Fitting a nanobody to a bacterial STAS domain

How do you cover a surface where greasy side chains sit among polar and charged ones? That is the problem posed by this site on a bacterial STAS domain-containing protein, where the N-terminal strand lies beside a helix. A binder has to shield the hydrocarbon from water without stranding the groups that need hydrogen bonds.

The target sequence: MFRVKQVRDVSVIDTEGELSRNNMHIFENILEHLSQSDCRNVVLNLGKLRHLDYRLVQRIVDRVIQFQCDGGDLKMANASMYIRQILQAMGVEEEMYGTVEEALLSFLQGEPSGELQ

The starting nanobody: QVQLQESGGGLVQAGGSLRLSCAASGRTFSILNMGWFRQAPGKEREFVAAVSLVDGSTYYADSVKGRFTISRDNAKNTVFLQMNSLKPEDTAVYYCAGANNVDDPRVEENYDYWGKGTQVTVSS

Co-folded model of the target and the binder:
Amino acid sequence: MFRVKQVRDVSVIDTEGELSRNNMHIFENILEHLSQSDCRNVVLNLGKLRHLDYRLVQRIVDRVIQFQCDGGDLKMANASMYIRQILQAMGVEEEMYGTVEEALLSFLQGEPSGELQ
Amino acid sequence: QVQLQESGGGLVQAGGSLRLSCAASGRTFSILNMGWFRQAPGKEREFVAAVSLVDGSTYYADSVKGRFTISRDNAKNTVFLQMNSLKPEDTAVYYCAGANNVDDPRVEENYDYWGKGTQVTVSS
């Protein structure tokens, strides 16, 4: 299950249940929709994700790289210990944020001090 | 916030046509499905048509299939409902709705944003 929220110019994708071969295409279509809507900054909220097919990790990384090459970023946040261990075992080196709020704040670090959320 | 504004309603003779528009404004990045619902006086609000902004799939209630067509503009900020071969039974307030999820777009409870509605009246 996927839900999208907006926080300023950042899209937050909430994931729930599993990310598997059966629904990976839905996730990728959401990312393409956001890209076509000129949304360059995305947070993937893993907080309710209970299962991740490890064979999909490289496809997720490929999408992170795609967003970075396009001038934005696809950041991961709020992963459980179980999900974090899968990502780490598959060699994910990208920063994983403890909370969605921390990931959102990371998009502001290049901004002048005092900018509000 | 997302705001939805319907337009294009009015009075039309049976057999005629109307085109409804729904303009989405505000932070529209999160809208993944858009749909039309209608409510006749004294009846429950019912599903009419929907379109996925993610893959372009369309959905229609059986009562409007072949007569109504849902479409969207290239910017995905406006959705249209072309209503042909209108019948007096189509008389209702038509509501535009938007969902920030990919759940079944025929289910009213899956929608997060609603317009105020536009009246369509079909005279015999």
């Amino acid at each position: 299950m996927f839900r999208v929220k907006q926080v300023r110019d950042v899209s937050v994708i909430d994931t729930e249940g599993e990310l598997s071969r059966n629904n990976m295409h839905i996730f990728e279509n959401i990312l393409e929709h956001l890209s076509q809507s000129d949304c360059r900054n995305v947070v993937l909220n893993l907080g309710k994700l209970r299962h991740l097919d490890y064979r999909l990790v490289q496809r997720i990384v490929d999408r992170v790289i795609q967003f970075q090459c396009d001038g934005g970023d696809l950041k991961m946040a709020n992963a459980s210990m179980y999900i974090r261990q899968i990502l780490q075992a598959m060699g994910v080196e990208e920063e994983m944020y403890g909370t969605v709020e921390e990931a959102l704040l990371s998009f502001l670090q290049g901004e002048p001090s005092g900018e509000l959320q | 916030q997302v705001q939805l504004q319907e337009s294009g309603g009015g009075l039309v003779q049976a057999g005629g046509s109307l085109r409804l528009s729904c303009a989405a404004s505000g932070r529209t990045f999160s809208i993944l499905n858009m749909g039309w619902f209608r409510q006749a006086p004294g009846k429950e609000r019912e599903f009419v048509a929907a379109v996925s902004l993610v893959d372009g799939s369309t959905y229609y209630a059986d009562s409007v299939k072949g007569r109504f067509t849902i479409s969207r503009d290239n910017a995905k900020n406006t959705v249209f409902l072309q209503m042909n071969s209108l019948k007096p039974e189509d008389t209702a307030v038509y509501y535009c709705a938007g969902a920030n999820n990919v759940d079944d777009p025929r289910v009213e409870e899956n929608y997060d944003y609603w317009g105020k509605g536009t009246q369509v009246t079909v005279s015999s």

Residues are numbered sequentially along each chain, with no antibody scheme. Every mutation is made in the nanobody, and each mutant is compared with the template, the best design so far. All structures and binding effects here are computed, and none has been measured.

1. Problem: What does S30N+L32F do in CDR1? Solution: The pair is predicted to diminish binding. In the template, Ser30 rests on the target's Val4, while Leu32 touches both Val4 on the strand and Ile30 on the helix. The mutant has no reliable pose. A rigid ring may fit that spot badly, but the blame could lie with either mutation.

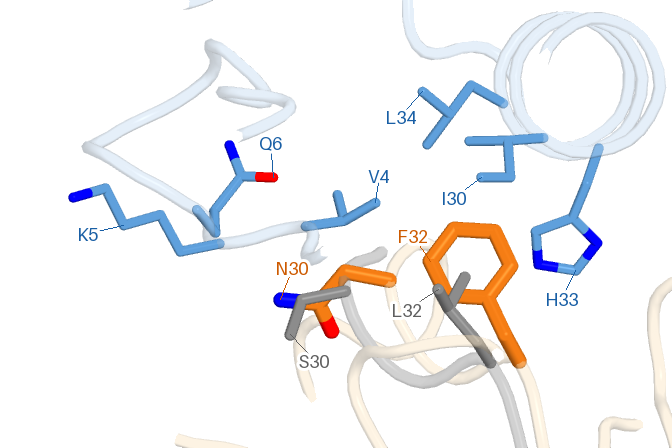
S30N+L32F near target Val4, Ile30 and His33, with old side chains gray, new ones orange and target residues blue. Dashes in these pictures mark polar contacts in a single prediction; the description keeps to bonds found in a majority of the models.

2. Problem: How does S30T fare? Solution: This mutant is a better predicted binder. Threonine keeps serine's hydroxyl and its contact with target Val4, and also reaches target Lys5. Over in CDR2, Val54 picks up the target's His33. The added methyl group probably lets position 30 lie more snugly along the strand. S30T enters the template.

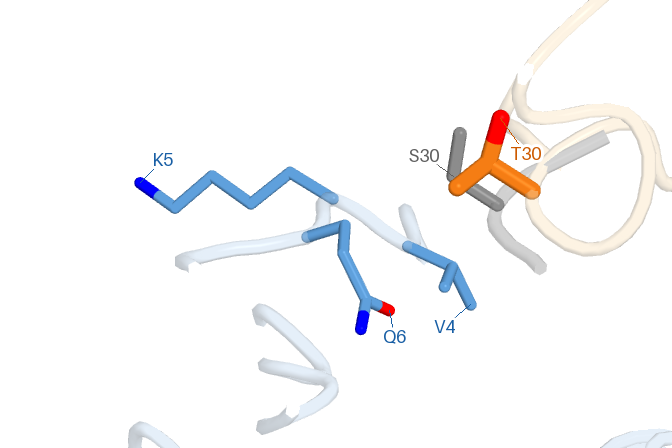
S30T beside target Val4, Lys5 and Gln6.

3. Problem: What happens with L32A? Solution: Predicted binding drops sharply, and no dependable pose emerges. Alanine is presumably too short to span the target's Val4 and Ile30 as leucine does, which would leave a gap between two hydrophobic side chains. Leu32 stays.

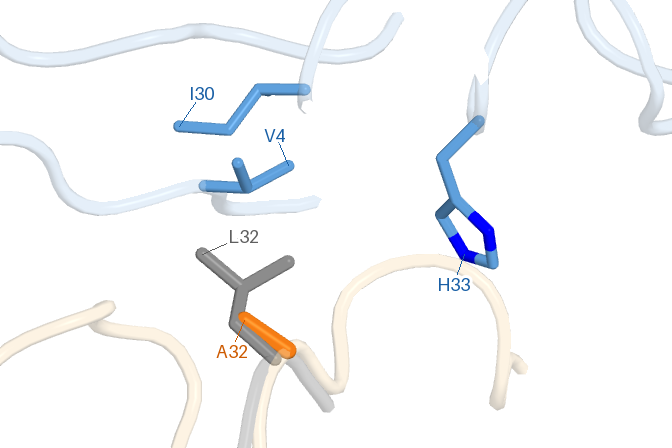
L32A with target Val4, Ile30 and His33.

4. Problem: What comes of F29L+D103R, in CDR1 and CDR3? Solution: Together they are predicted to boost binding. Leu29 keeps phenylalanine's contacts with target Gln6 and Ser37, but loses Cys39 and a backbone hydrogen bond to His33. The nanobody's Thr30 gains target Gln6. Arg103 rests on target Met1 as aspartate did, while bringing a positive charge close to the target's Arg3. These contacts do not readily explain the gain, and neither mutation can claim it alone. Both carry forward.

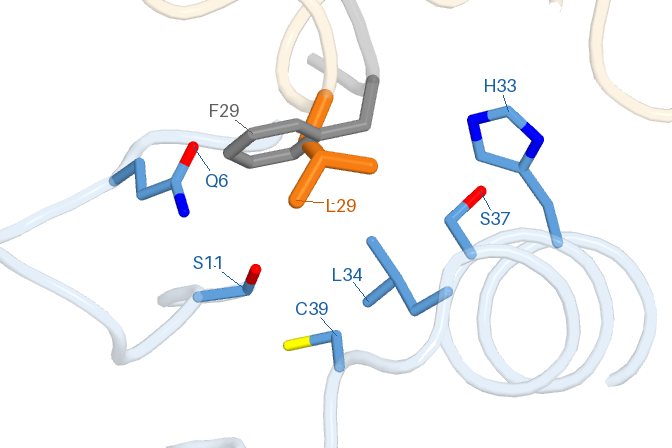
F29L among target Gln6, His33, Ser37 and Cys39.

5. Problem: Where does I31H in CDR1 lead? Solution: It leads to a much poorer predicted binder, with no trustworthy pose. Ile31 only grazes the target's His33, so direct contacts hardly account for the loss. Perhaps isoleucine supports the shape of the loop in a way that a polar ring cannot.

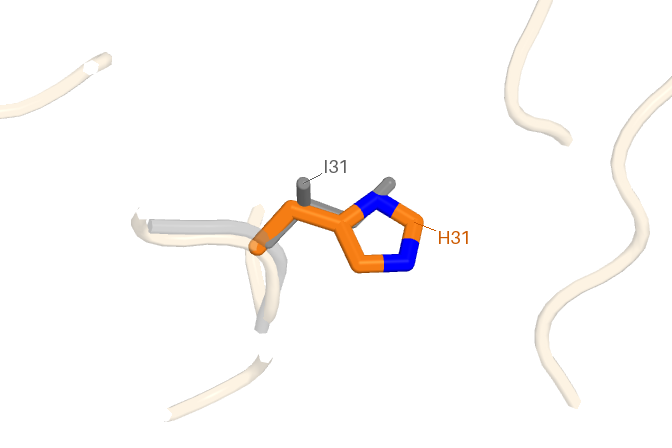
I31H, with no target residue close enough to be drawn.

6. Problem: What is the effect of N101H+V102Y in CDR3? Solution: The pair is predicted to diminish binding greatly. In the template, Asn101 lies against target Arg3. Val102 touches target Phe2 and Ile26, and its backbone hydrogen-bonds to that of Phe2. The mutant cannot be placed with confidence. Bulkier rings could disturb this close approach to the strand, though either one might be responsible.

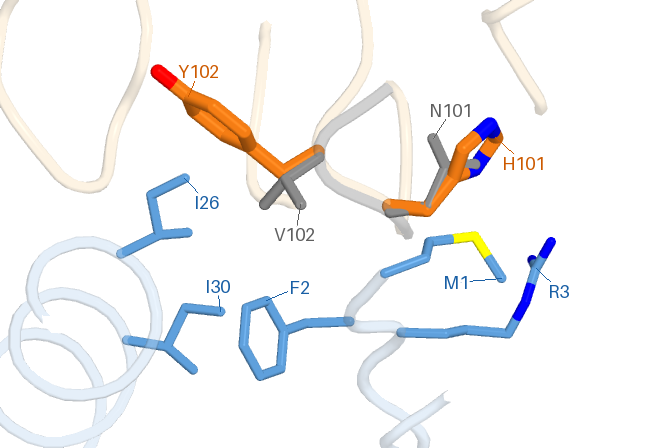
N101H+V102Y near target Met1, Phe2, Arg3 and Ile26.

7. Problem: And N101H by itself? Solution: This too is a far poorer predicted binder. His101 still lies against the target's Arg3, so the contacts offer no clear cause, although the larger ring may strain the loop. Since histidine alone suffices for a large loss, the previous mutant says little about tyrosine at 102.

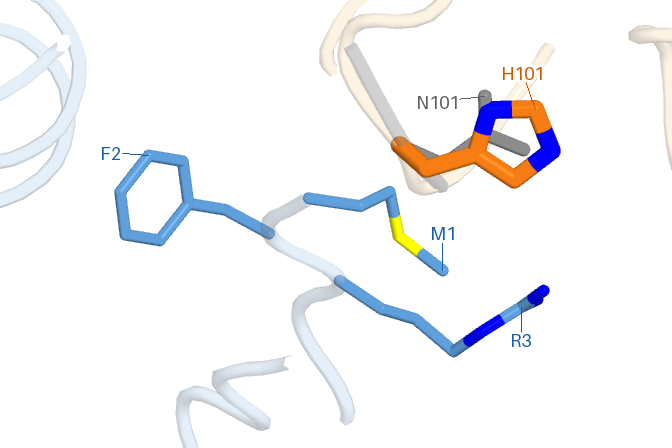
N101H beside target Met1, Phe2 and Arg3.

8. Problem: What does V54I do in CDR2? Solution: It is predicted to boost binding. In the current template, Val54 touches Asn29 and Ile30 on the target's helix. Isoleucine keeps both and extends to His33, a turn farther along. It retains valine's branched shape and adds a carbon, which probably covers the helix face more fully. The template takes up V54I.

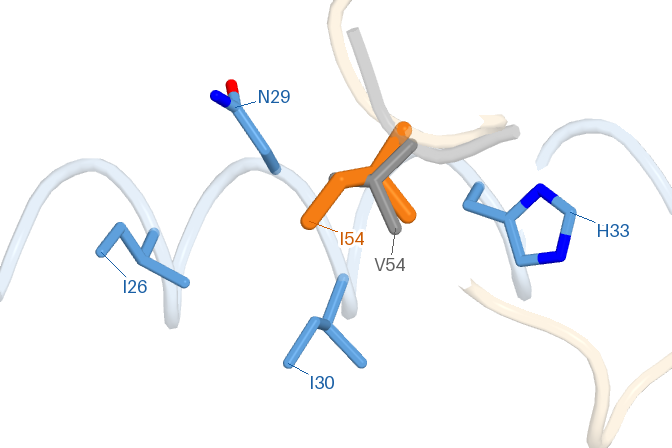
V54I against target Ile26, Asn29, Ile30 and His33.

9. Problem: How does L29A+V107I, in CDR1 and CDR3, compare? Solution: The result is a better predicted binder. Ala29 gives up leucine's packing on target Gln6 and Ser37, but the nanobody's backbone now hydrogen-bonds to target His33 from both Ala29 and Ile31. Position 107 has no lasting target contact as either valine or isoleucine. A smaller residue at 29 may let CDR1 settle against the helix, though an indirect contribution from Ile107 cannot be excluded. Both are kept.

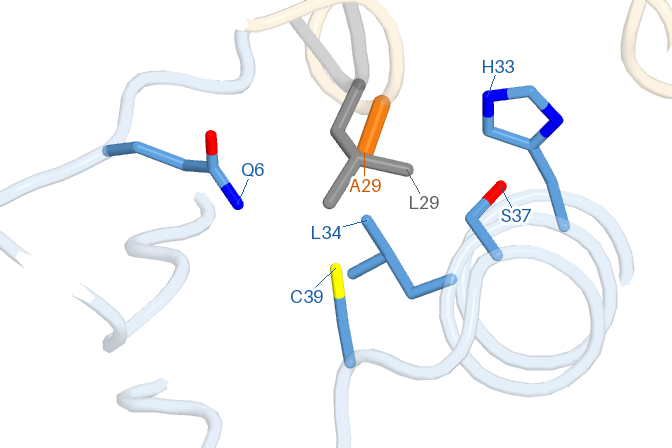
L29A near target Gln6, His33 and Ser37.

10. Problem: What follows from T30E+N100Y, in CDR1 and CDR3? Solution: Predicted binding falls steeply. Glu30 keeps target Lys5 and Gln6 and adds a hydrogen bond to the Gln6 backbone, but it loses Val4. Tyr100 retains asparagine's packing on target Arg3 and its backbone pairing with Val4, yet drops the hydrogen bond to Arg3. The salt bridge from the nanobody's Asp112 to Arg3 also disappears. Tyrosine may be crowding the arginine, but the two mutations' effects cannot be separated.

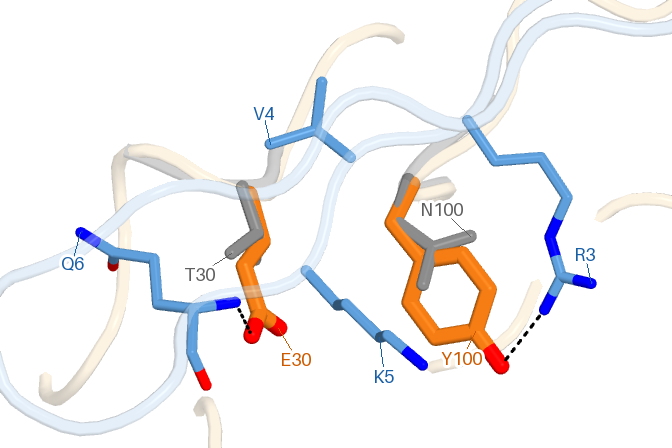
T30E+N100Y along target Arg3, Val4, Lys5 and Gln6.

11. Problem: What about L32H+R103S? Solution: The mutant is a much poorer predicted binder and has no reliable pose. Serine removes a like charge from near target Arg3, along with the long side chain that rested on Met1. Histidine puts a polar ring where leucine met target Val4 and Ile30. That mismatch is a plausible cause, though it is not isolated here.

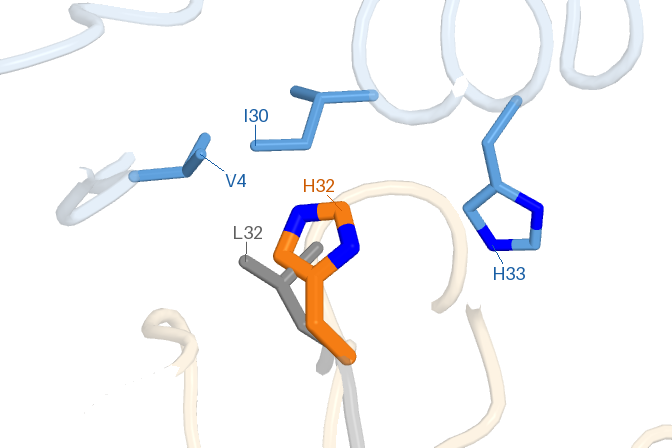
L32H with target Val4, Ile30 and His33.

12. Problem: How does L32M+D55A, in CDR1 and CDR2, turn out? Solution: It is predicted to diminish binding. Met32 still reaches target Val4 and Ile30, and position 55 only brushes target Asn29, whether as aspartate or alanine. What goes missing is the hydrogen bond from the nanobody's Ile31 backbone to target His33. Flexible methionine may hold CDR1 less firmly than leucine, or the loss of aspartate may act indirectly.

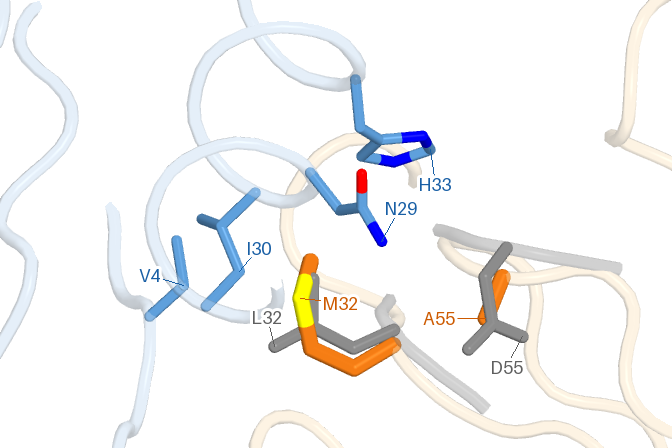
L32M+D55A near target Val4, Asn29, Ile30 and His33.

13. Problem: What does R27Q+I54H bring to CDR1 and CDR2? Solution: It gives a poorer predicted binder. Gln27 reproduces arginine's packing on target Gln6 and its hydrogen bond to that residue's backbone. His54, however, keeps only target Asn29 and lets go of Ile30 and His33. Lost hydrophobic cover on the helix is the likelier explanation, although removing the charge at 27 could also matter.

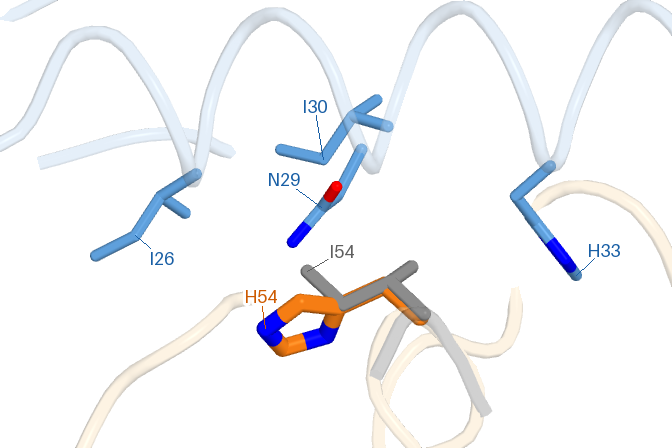
I54H beside target Ile26, Asn29, Ile30 and His33.

14. Problem: What happens with N100S? Solution: Predicted binding is essentially unchanged. Serine loses both the hydrogen bond and the packing that asparagine makes with target Arg3, while the backbone pairing with target Val4 survives. Those side-chain contacts therefore seem dispensable, and their loss is unlikely to be the whole story behind T30E+N100Y. The template keeps Asn100.

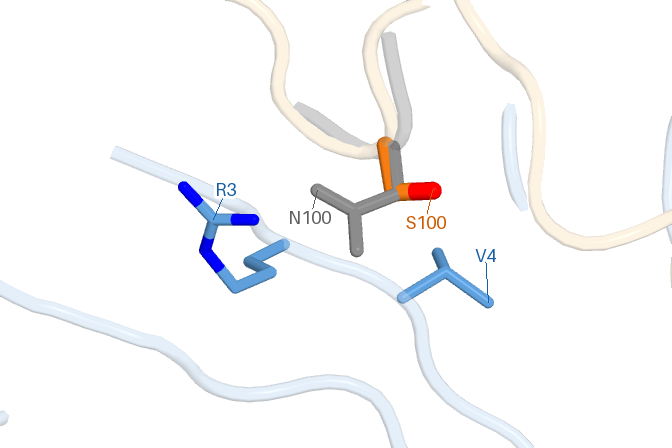
N100S next to target Arg3 and Val4.

15. Problem: How does L32K fare? Solution: It is predicted to diminish binding severely, and the pose becomes uncertain. Lysine has the length to stand in for leucine, but it ends in a charge. Between the target's Val4 and Ile30, that charge would probably have to shed water with no partner to compensate.

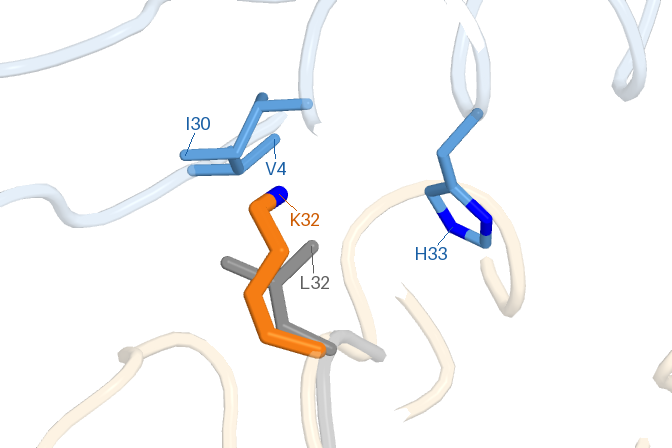
L32K laid onto the template's pose, with target Val4, Ile30 and His33.

16. Problem: What comes of T30I+L32H? Solution: This is a far poorer predicted binder, with no dependable pose. Isoleucine replaces the hydroxyl of Thr30, which lies along target Val4, Lys5 and Gln6, with hydrocarbon. Histidine again displaces Leu32 from target Val4 and Ile30. Both mutants containing His32 do badly, which casts suspicion on it and leaves isoleucine at 30 unresolved.

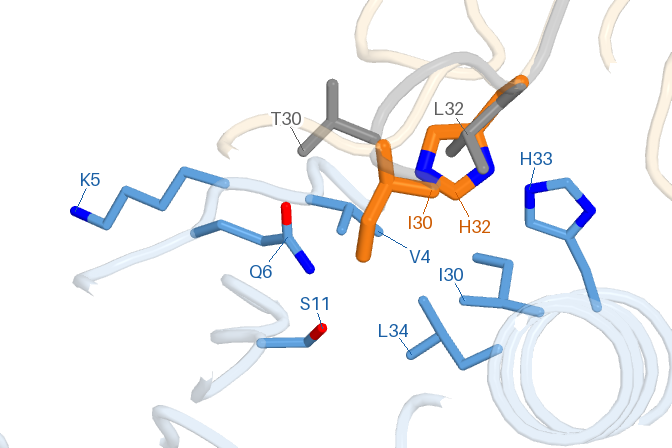
T30I+L32H laid onto the template's pose, near target Val4, Lys5, Gln6 and Ile30.

The best design overall is the template from mutant 9, which differs from the start by F29A+S30T+V54I+D103R+V107I. It is a far better predicted binder than the starting nanobody, and its interface is modelled with confidence.

The final sequence: QVQLQESGGGLVQAGGSLRLSCAASGRTATILNMGWFRQAPGKEREFVAAVSLIDGSTYYADSVKGRFTISRDNAKNTVFLQMNSLKPEDTAVYYCAGANNVRDPRIEENYDYWGKGTQVTVSS

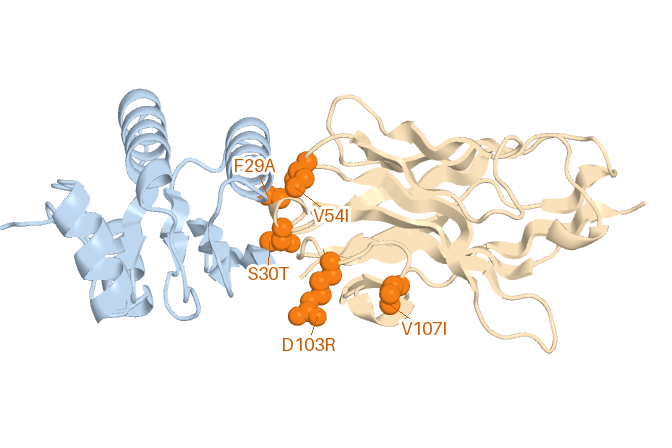
The final complex, with the target pale blue, the nanobody pale orange and side chains that differ from the start as orange spheres.

So what does this target want? The predictions favor aliphatic side chains on its hydrophobic patch. Leu32 bridges the target's Val4 and Ile30, and every mutant that replaces it fares worse, with alanine and lysine each very costly alone. Isoleucine is preferred to valine at 54, where it covers the target's helix from Asn29 to His33. In CDR1, the favored arrangement has threonine at 30 along the strand, a small residue at 29 and isoleucine at 31, with the backbones of 29 and 31 bonding to target His33.

The modelled CDR3 holds the strand through backbone pairing, Asn100 with target Val4 and Val102 with target Phe2. A small polar residue, asparagine or serine, suits position 100. Asn101 lies against target Arg3, and Asp112 supplies that arginine's countercharge. At the edges, Arg103 rests on target Met1, Arg27 bonds to the backbone of target Gln6, and framework Lys76 bonds to target Gln36, though none is tested alone.

The predictions argue against shrinking or charging position 32 and against histidine at 31 or 101. Less firmly, because the evidence comes from paired mutations, they also disfavor rings at 32, 54 and 100.